# Fitting a minibinder to a Streptomyces acyl carrier protein

The starting design is an 89-residue minibinder that rests its third and fourth helices, and the loop between them, against a Streptomyces acyl carrier protein. All structures and binding changes described here are computed predictions, not observations.

Target: MFDEMRSQMSQTPGTENGADRIPELWAEVLGAGSDPNLGFLENGGDSFRALTLSTRIHEETGVEIDFLDILESENVHALRDLLRSAADSS

Starting design: PSPEEREAREKLRRAFELLREIEERFRGNPRVRREVEELMELLEEIGASADLLEMIIRILERALERPRFAGKMERILRIIRRDIIRRAQ

Binder residues L52, M55, I56, I59 and I84 surround the ring of target F48, while F69 and I76 lean on target L68. The binder's D83 hydrogen-bonds to target S47, and its R66, R68 and K72 form salt bridges with an acidic stretch of the target: D66, D69 and E72.

Residues belong to the binder unless assigned to the target. Each variant is built on and compared with the reference, the best design so far, which is initially the starting design.

## R66→H/K72→H

Does this pair hurt or help binding? It is predicted to hurt. R66 and K72 pair with target D66 and E72 in the reference. The variant has no reliable placement, but histidine, shorter and mostly uncharged, probably replaces those salt bridges poorly.

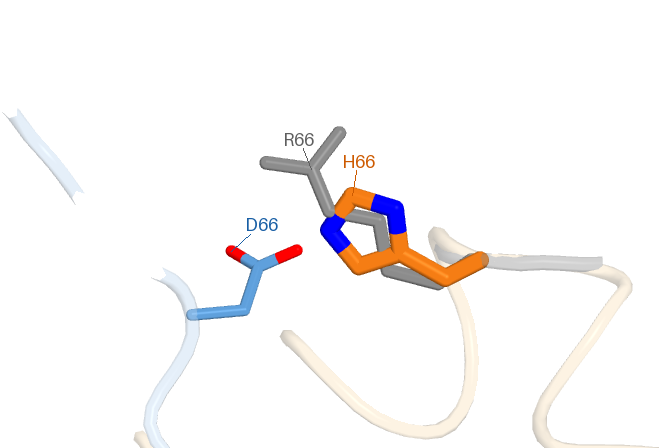
R66→H overlaid on the reference pose near target D66, with the old side chain gray, the new orange and the target blue. In every panel, a dashed line is a polar contact in that particular model; only those that persist from model to model count as bonds in the text.

## K72→I/D83→Q

What effect do these substitutions have? A very unfavourable one: modelled binding suffers greatly, and no clear pose emerges. Isoleucine cannot keep the salt bridge to target E72, and the longer glutamine may disturb the hydrogen bonds to target S47.

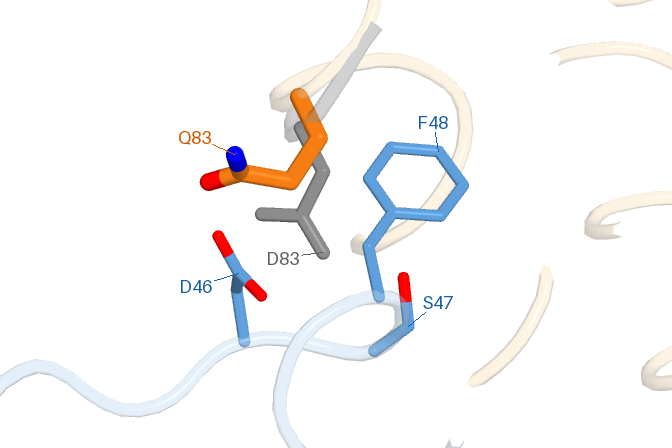
D83→Q overlaid on the reference pose, with target D46, S47 and F48.

## I56→W/D83→N

What affinity change is expected here? A large decrease. The pose is uncertain, but tryptophan may crowd target F48, where I56 fits. Asparagine keeps roughly the shape of D83 and removes its negative charge beside target D46, yet may be a weaker partner for target S47.

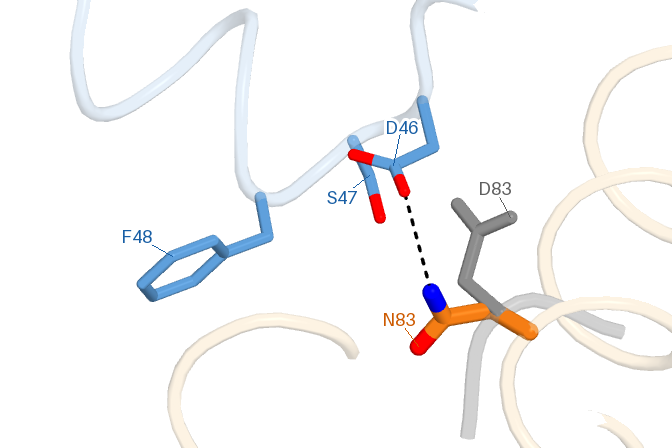
D83→N with target D46, S47 and F48.

## L52→F/M55→Y/I59→V

Do these helix 3 substitutions help or hurt? They hurt predicted binding. All three original side chains touch target F48. Two added rings might overfill that space, though there is no dependable pose to confirm it.

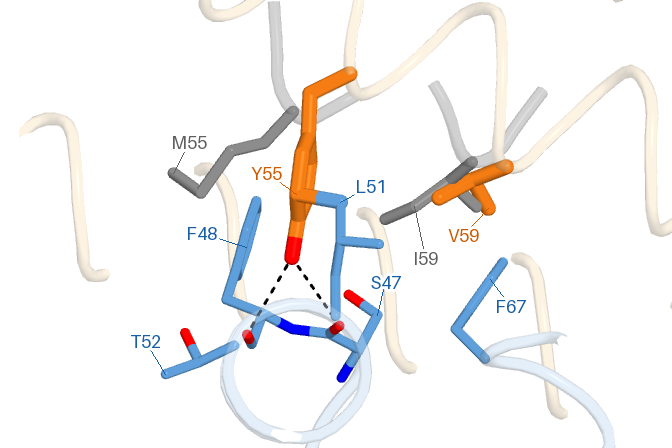
I59→V and M55→Y near target F48, L51 and F67.

## L52→F/M55→Y/I79→F

How do three aromatic substitutions affect binding? Unfavourably, in the prediction, and the binder's position becomes unclear. I79 only grazes target L41 and S47 in the reference. The repeated rings beside target F48 are a plausible cause, but they are not tested alone.

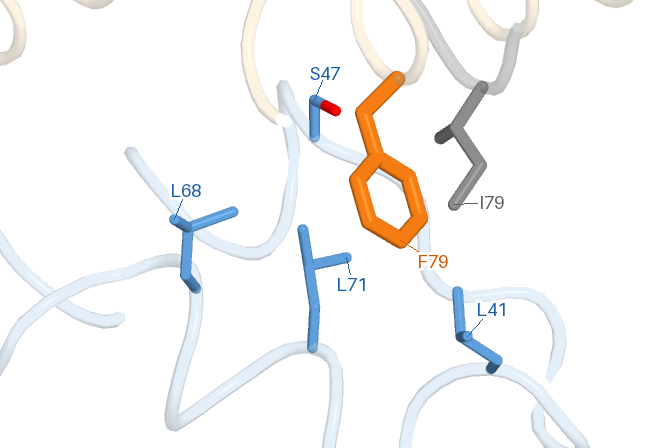
I79→F with target L41, S47, L68 and L71.

## R66→M/D83→T

Which way is affinity expected to move? Sharply down, with no settled pose. Methionine lacks the charge that pairs R66 with target D66, and threonine may fail to reproduce the hydrogen bonds from D83 to target S47.

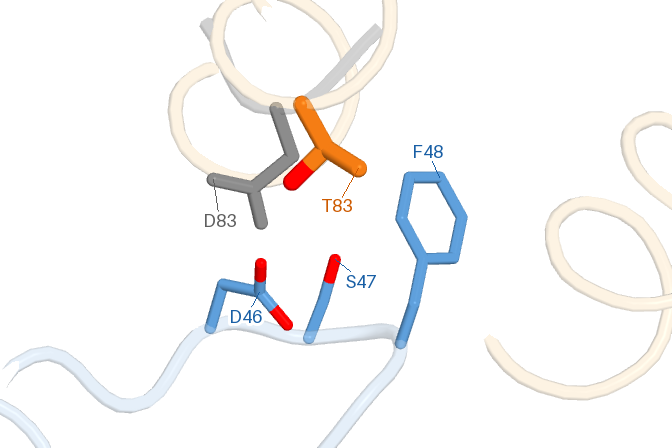
D83→T overlaid on the reference pose, with target D46, S47 and F48.

## I56→W/R58→K/R66→L

Does this trio hurt or help? It badly hurts predicted binding. The original residues meet target F48, L51 and D66, respectively. New contacts cannot be assigned reliably, but extra bulk at 56 and lost charge at 66 could both contribute.

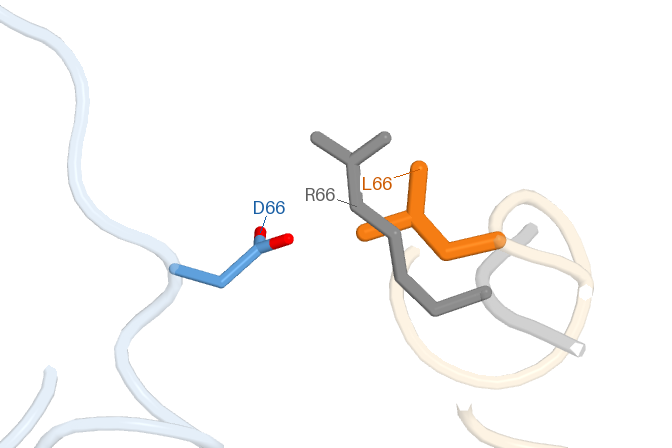
R66→L beside target D66.

## I59→V/F69→Y/I76→V

What is the effect of these conservative substitutions? Favourable: predicted binding improves, and all three enter the new reference.

V59 keeps target F48 and F67 while exchanging target S47 for L51, and V76 still touches target L68. Y69 keeps the contact F69 has with target L68, adds packing against target D66 and F67, and hydrogen-bonds to that aspartate. Tyrosine plausibly suits this border between hydrophobic and acidic surface, although no substitution is isolated.

Elsewhere, R87 gains a salt bridge to target D46 while approaching the positive target R49. The bridges from R66 to target D66 and from R68 to target D69 disappear.

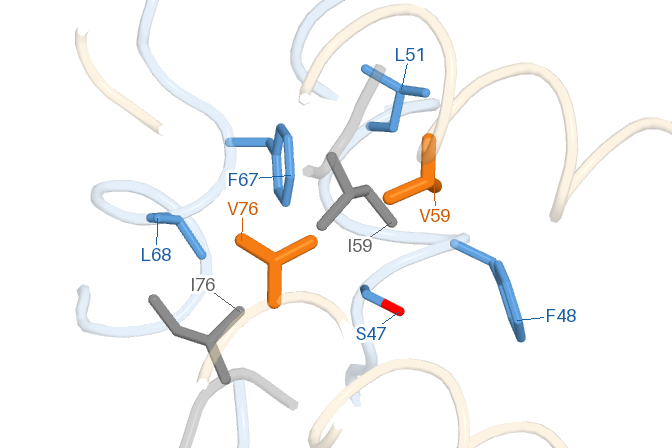
I59→V and I76→V near target F48, L51, F67 and L68.

## R58→M/V59→Q

What is the expected change in affinity? A large decrease. Position 58 only brushes target L51 with either side chain. Q59 gains hydrogen bonds to target S47 but loses target F67, suggesting that polar bonds do not repay the loss of hydrophobic packing here.

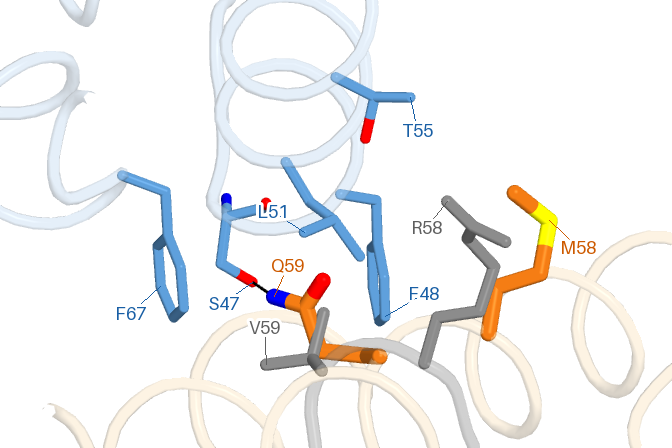
V59→Q and R58→M near target S47, F48, L51 and F67.

## M55→F/V59→I/Y69→F

Do two reversions plus a ring at 55 help or hurt? They hurt modelled binding greatly. F55 adds contact with target L51, which I59 gives up. F69 loses target F67 and the hydrogen bond to target D66, and the salt bridges shift back toward their starting arrangement. The reversions may undo the earlier gain, or F55 may impose its own cost.

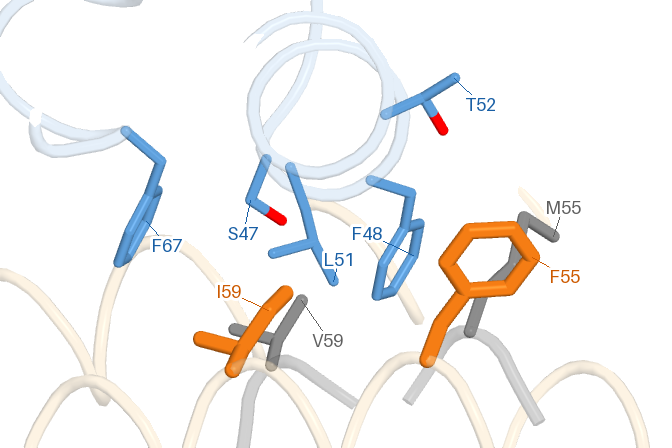
V59→I and M55→F near target S47, F48, L51 and F67.

## V59→Y/R68→K/D83→Y

How does binding respond to this set? Very unfavourably, by prediction, with no trustworthy pose. R68 rests on target D66 in the reference, and lysine preserves its charge. The tyrosines seem more disruptive, replacing small side chains that sit against target F48.

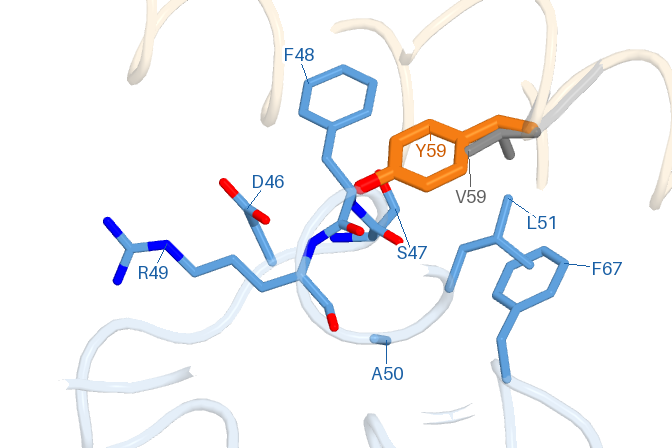
V59→Y overlaid on the reference pose, near target F48, L51 and F67.

## K72→R/I80→K/R86→M

What happens to expected affinity? It drops steeply. K72 lies against target L68, while I80 skims target S47 and R86 skims target G44 and G45. These modest contacts do not explain the loss, and the variant cannot be placed with confidence.

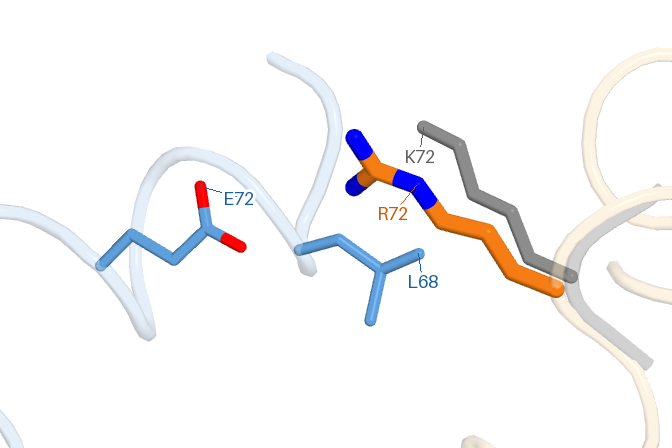
K72→R overlaid on the reference pose, with target L68 and E72.

## Y69→F/I79→Q/R87→S

Does this combination hurt or help? It is predicted to hurt severely. F69 loses target L68 and the hydrogen bond to target D66. Q79 keeps target L71 and adds target S47, but S87 gives up both target F48 and the salt bridge to target D46. The losses at 69 and 87 probably outweigh the added contact.

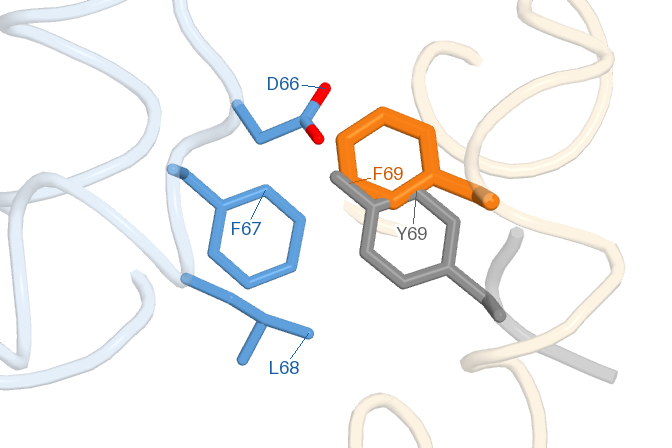
Y69→F with target D66, F67 and L68.

## L52→V/V59→S/D83→R

What effect does this set have? A strongly unfavourable one on computed binding, leaving the pose unresolved. Smaller residues at 52 and 59 probably cover target F48 less well. Arginine at 83 could attract target D46, but cannot accept hydrogen bonds from target S47 as aspartate can.

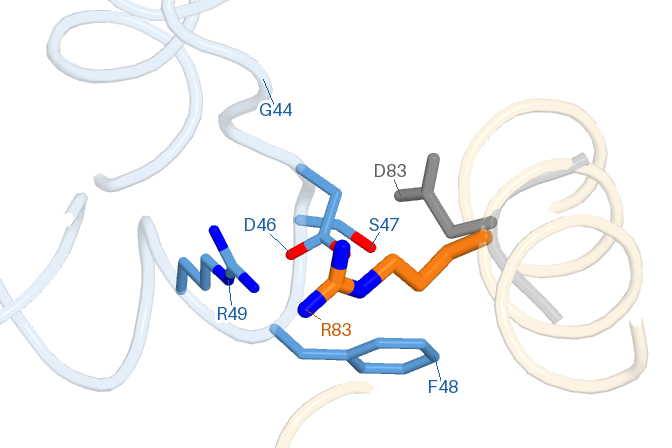
D83→R overlaid on the reference pose, near target D46, S47, F48 and R49.

## A48→V/M55→F

What affinity change is expected for this pair? A large decrease. Loop position 48 has no stable target contact before or after. F55 keeps target F48 and adds target L51, but V59 loses the former, and R62 loses target L51 and F67. The ring may be gaining contact at its neighbours' expense.

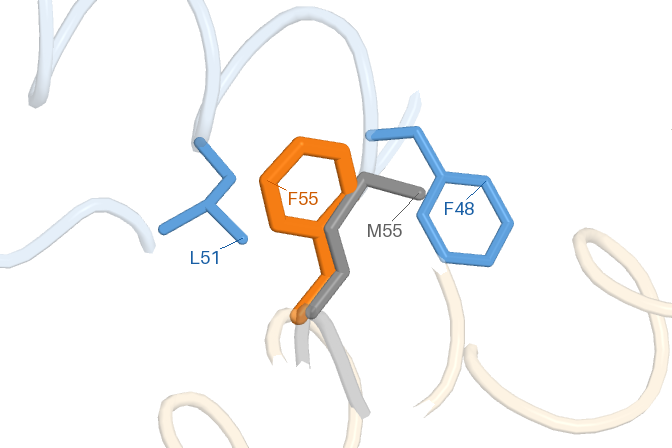
M55→F with target F48 and L51, the old binder overlaid on the new pose.

## R66→K/D83→N/I84→V

Do these small changes help or hurt? They hurt predicted binding badly, and no firm placement emerges. In this reference R66 pairs with target E64, and I84 scarcely reaches target F48. Suspicion again falls on replacing D83, the partner of target S47, though that change is not isolated.

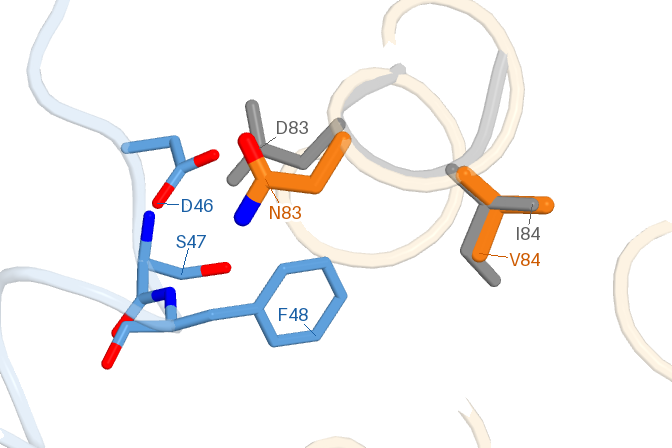
D83→N and I84→V overlaid on the reference pose, with target D46, S47 and F48.

## M55→G/I80→G

How do two glycines affect binding? Very favourably: predicted binding improves greatly, and this variant becomes the reference. G55 only grazes target F48, where M55 packs, and position 80 stays in faint contact with target S47. Meanwhile, R62 gains a hydrogen bond to target T55, and R75 settles against target L68. Glycine usually destabilises helices, but removing bulk may let these two seat better. Neither substitution can be credited alone.

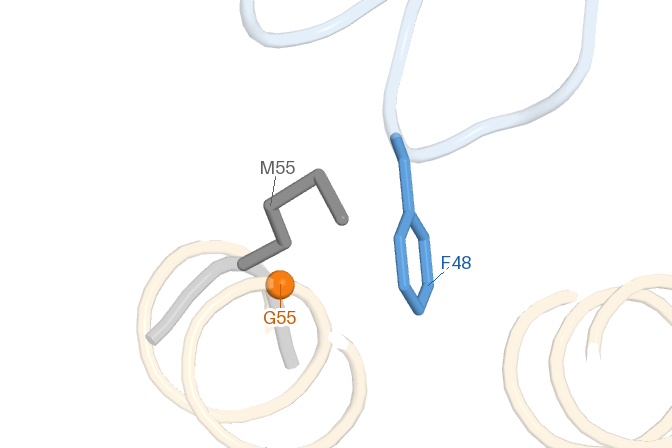
M55→G beside target F48.

## What this target wants from a binder

The best design carries M55→G/I59→V/F69→Y/I76→V/I80→G and is predicted to bind far better than the starting design.

Final design: PSPEEREAREKLRRAFELLREIEERFRGNPRVRREVEELMELLEEIGASADLLEGIIRVLERALERPRYAGKMERVLRIGRRDIIRRAQ

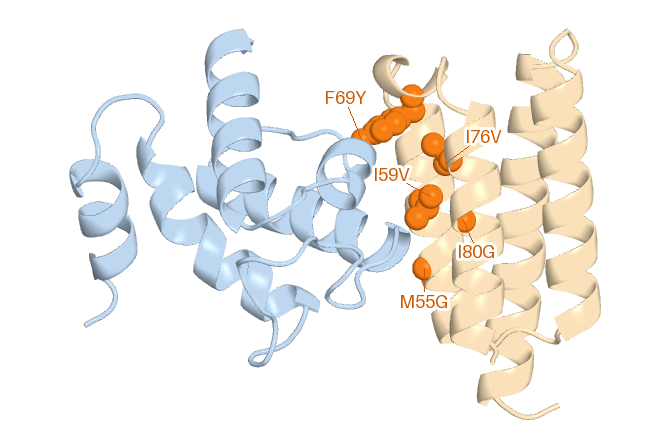
The final complex, with the target pale blue, the binder pale orange and side chains that differ from the start as orange spheres.

The predictions favour compact hydrophobic side chains at the centre: L52, I56 and V59 around target F48, V76 against target F67 and L68, and I79 on target L71. They also favour glycines at 55 and 80, taken together.

Around that centre, they favour aspartate at 83 for hydrogen bonds to target S47. Despite the like charge of nearby target D46, every variant replacing it fares far worse, though always alongside other substitutions. Tyrosine is preferred at 69, where it finally hydrogen-bonds to the backbone of target F67. A positive rim complements the target's acids: R62 and R66 meet target E64, K72 meets target D66, R75 meets target E72, and R87 meets target D46.

The predictions argue against aromatic bulk at 55 or 56, polar or large side chains at 59, and stripping charge from the rim. Because every variant combines substitutions, these preferences for individual positions remain inferences.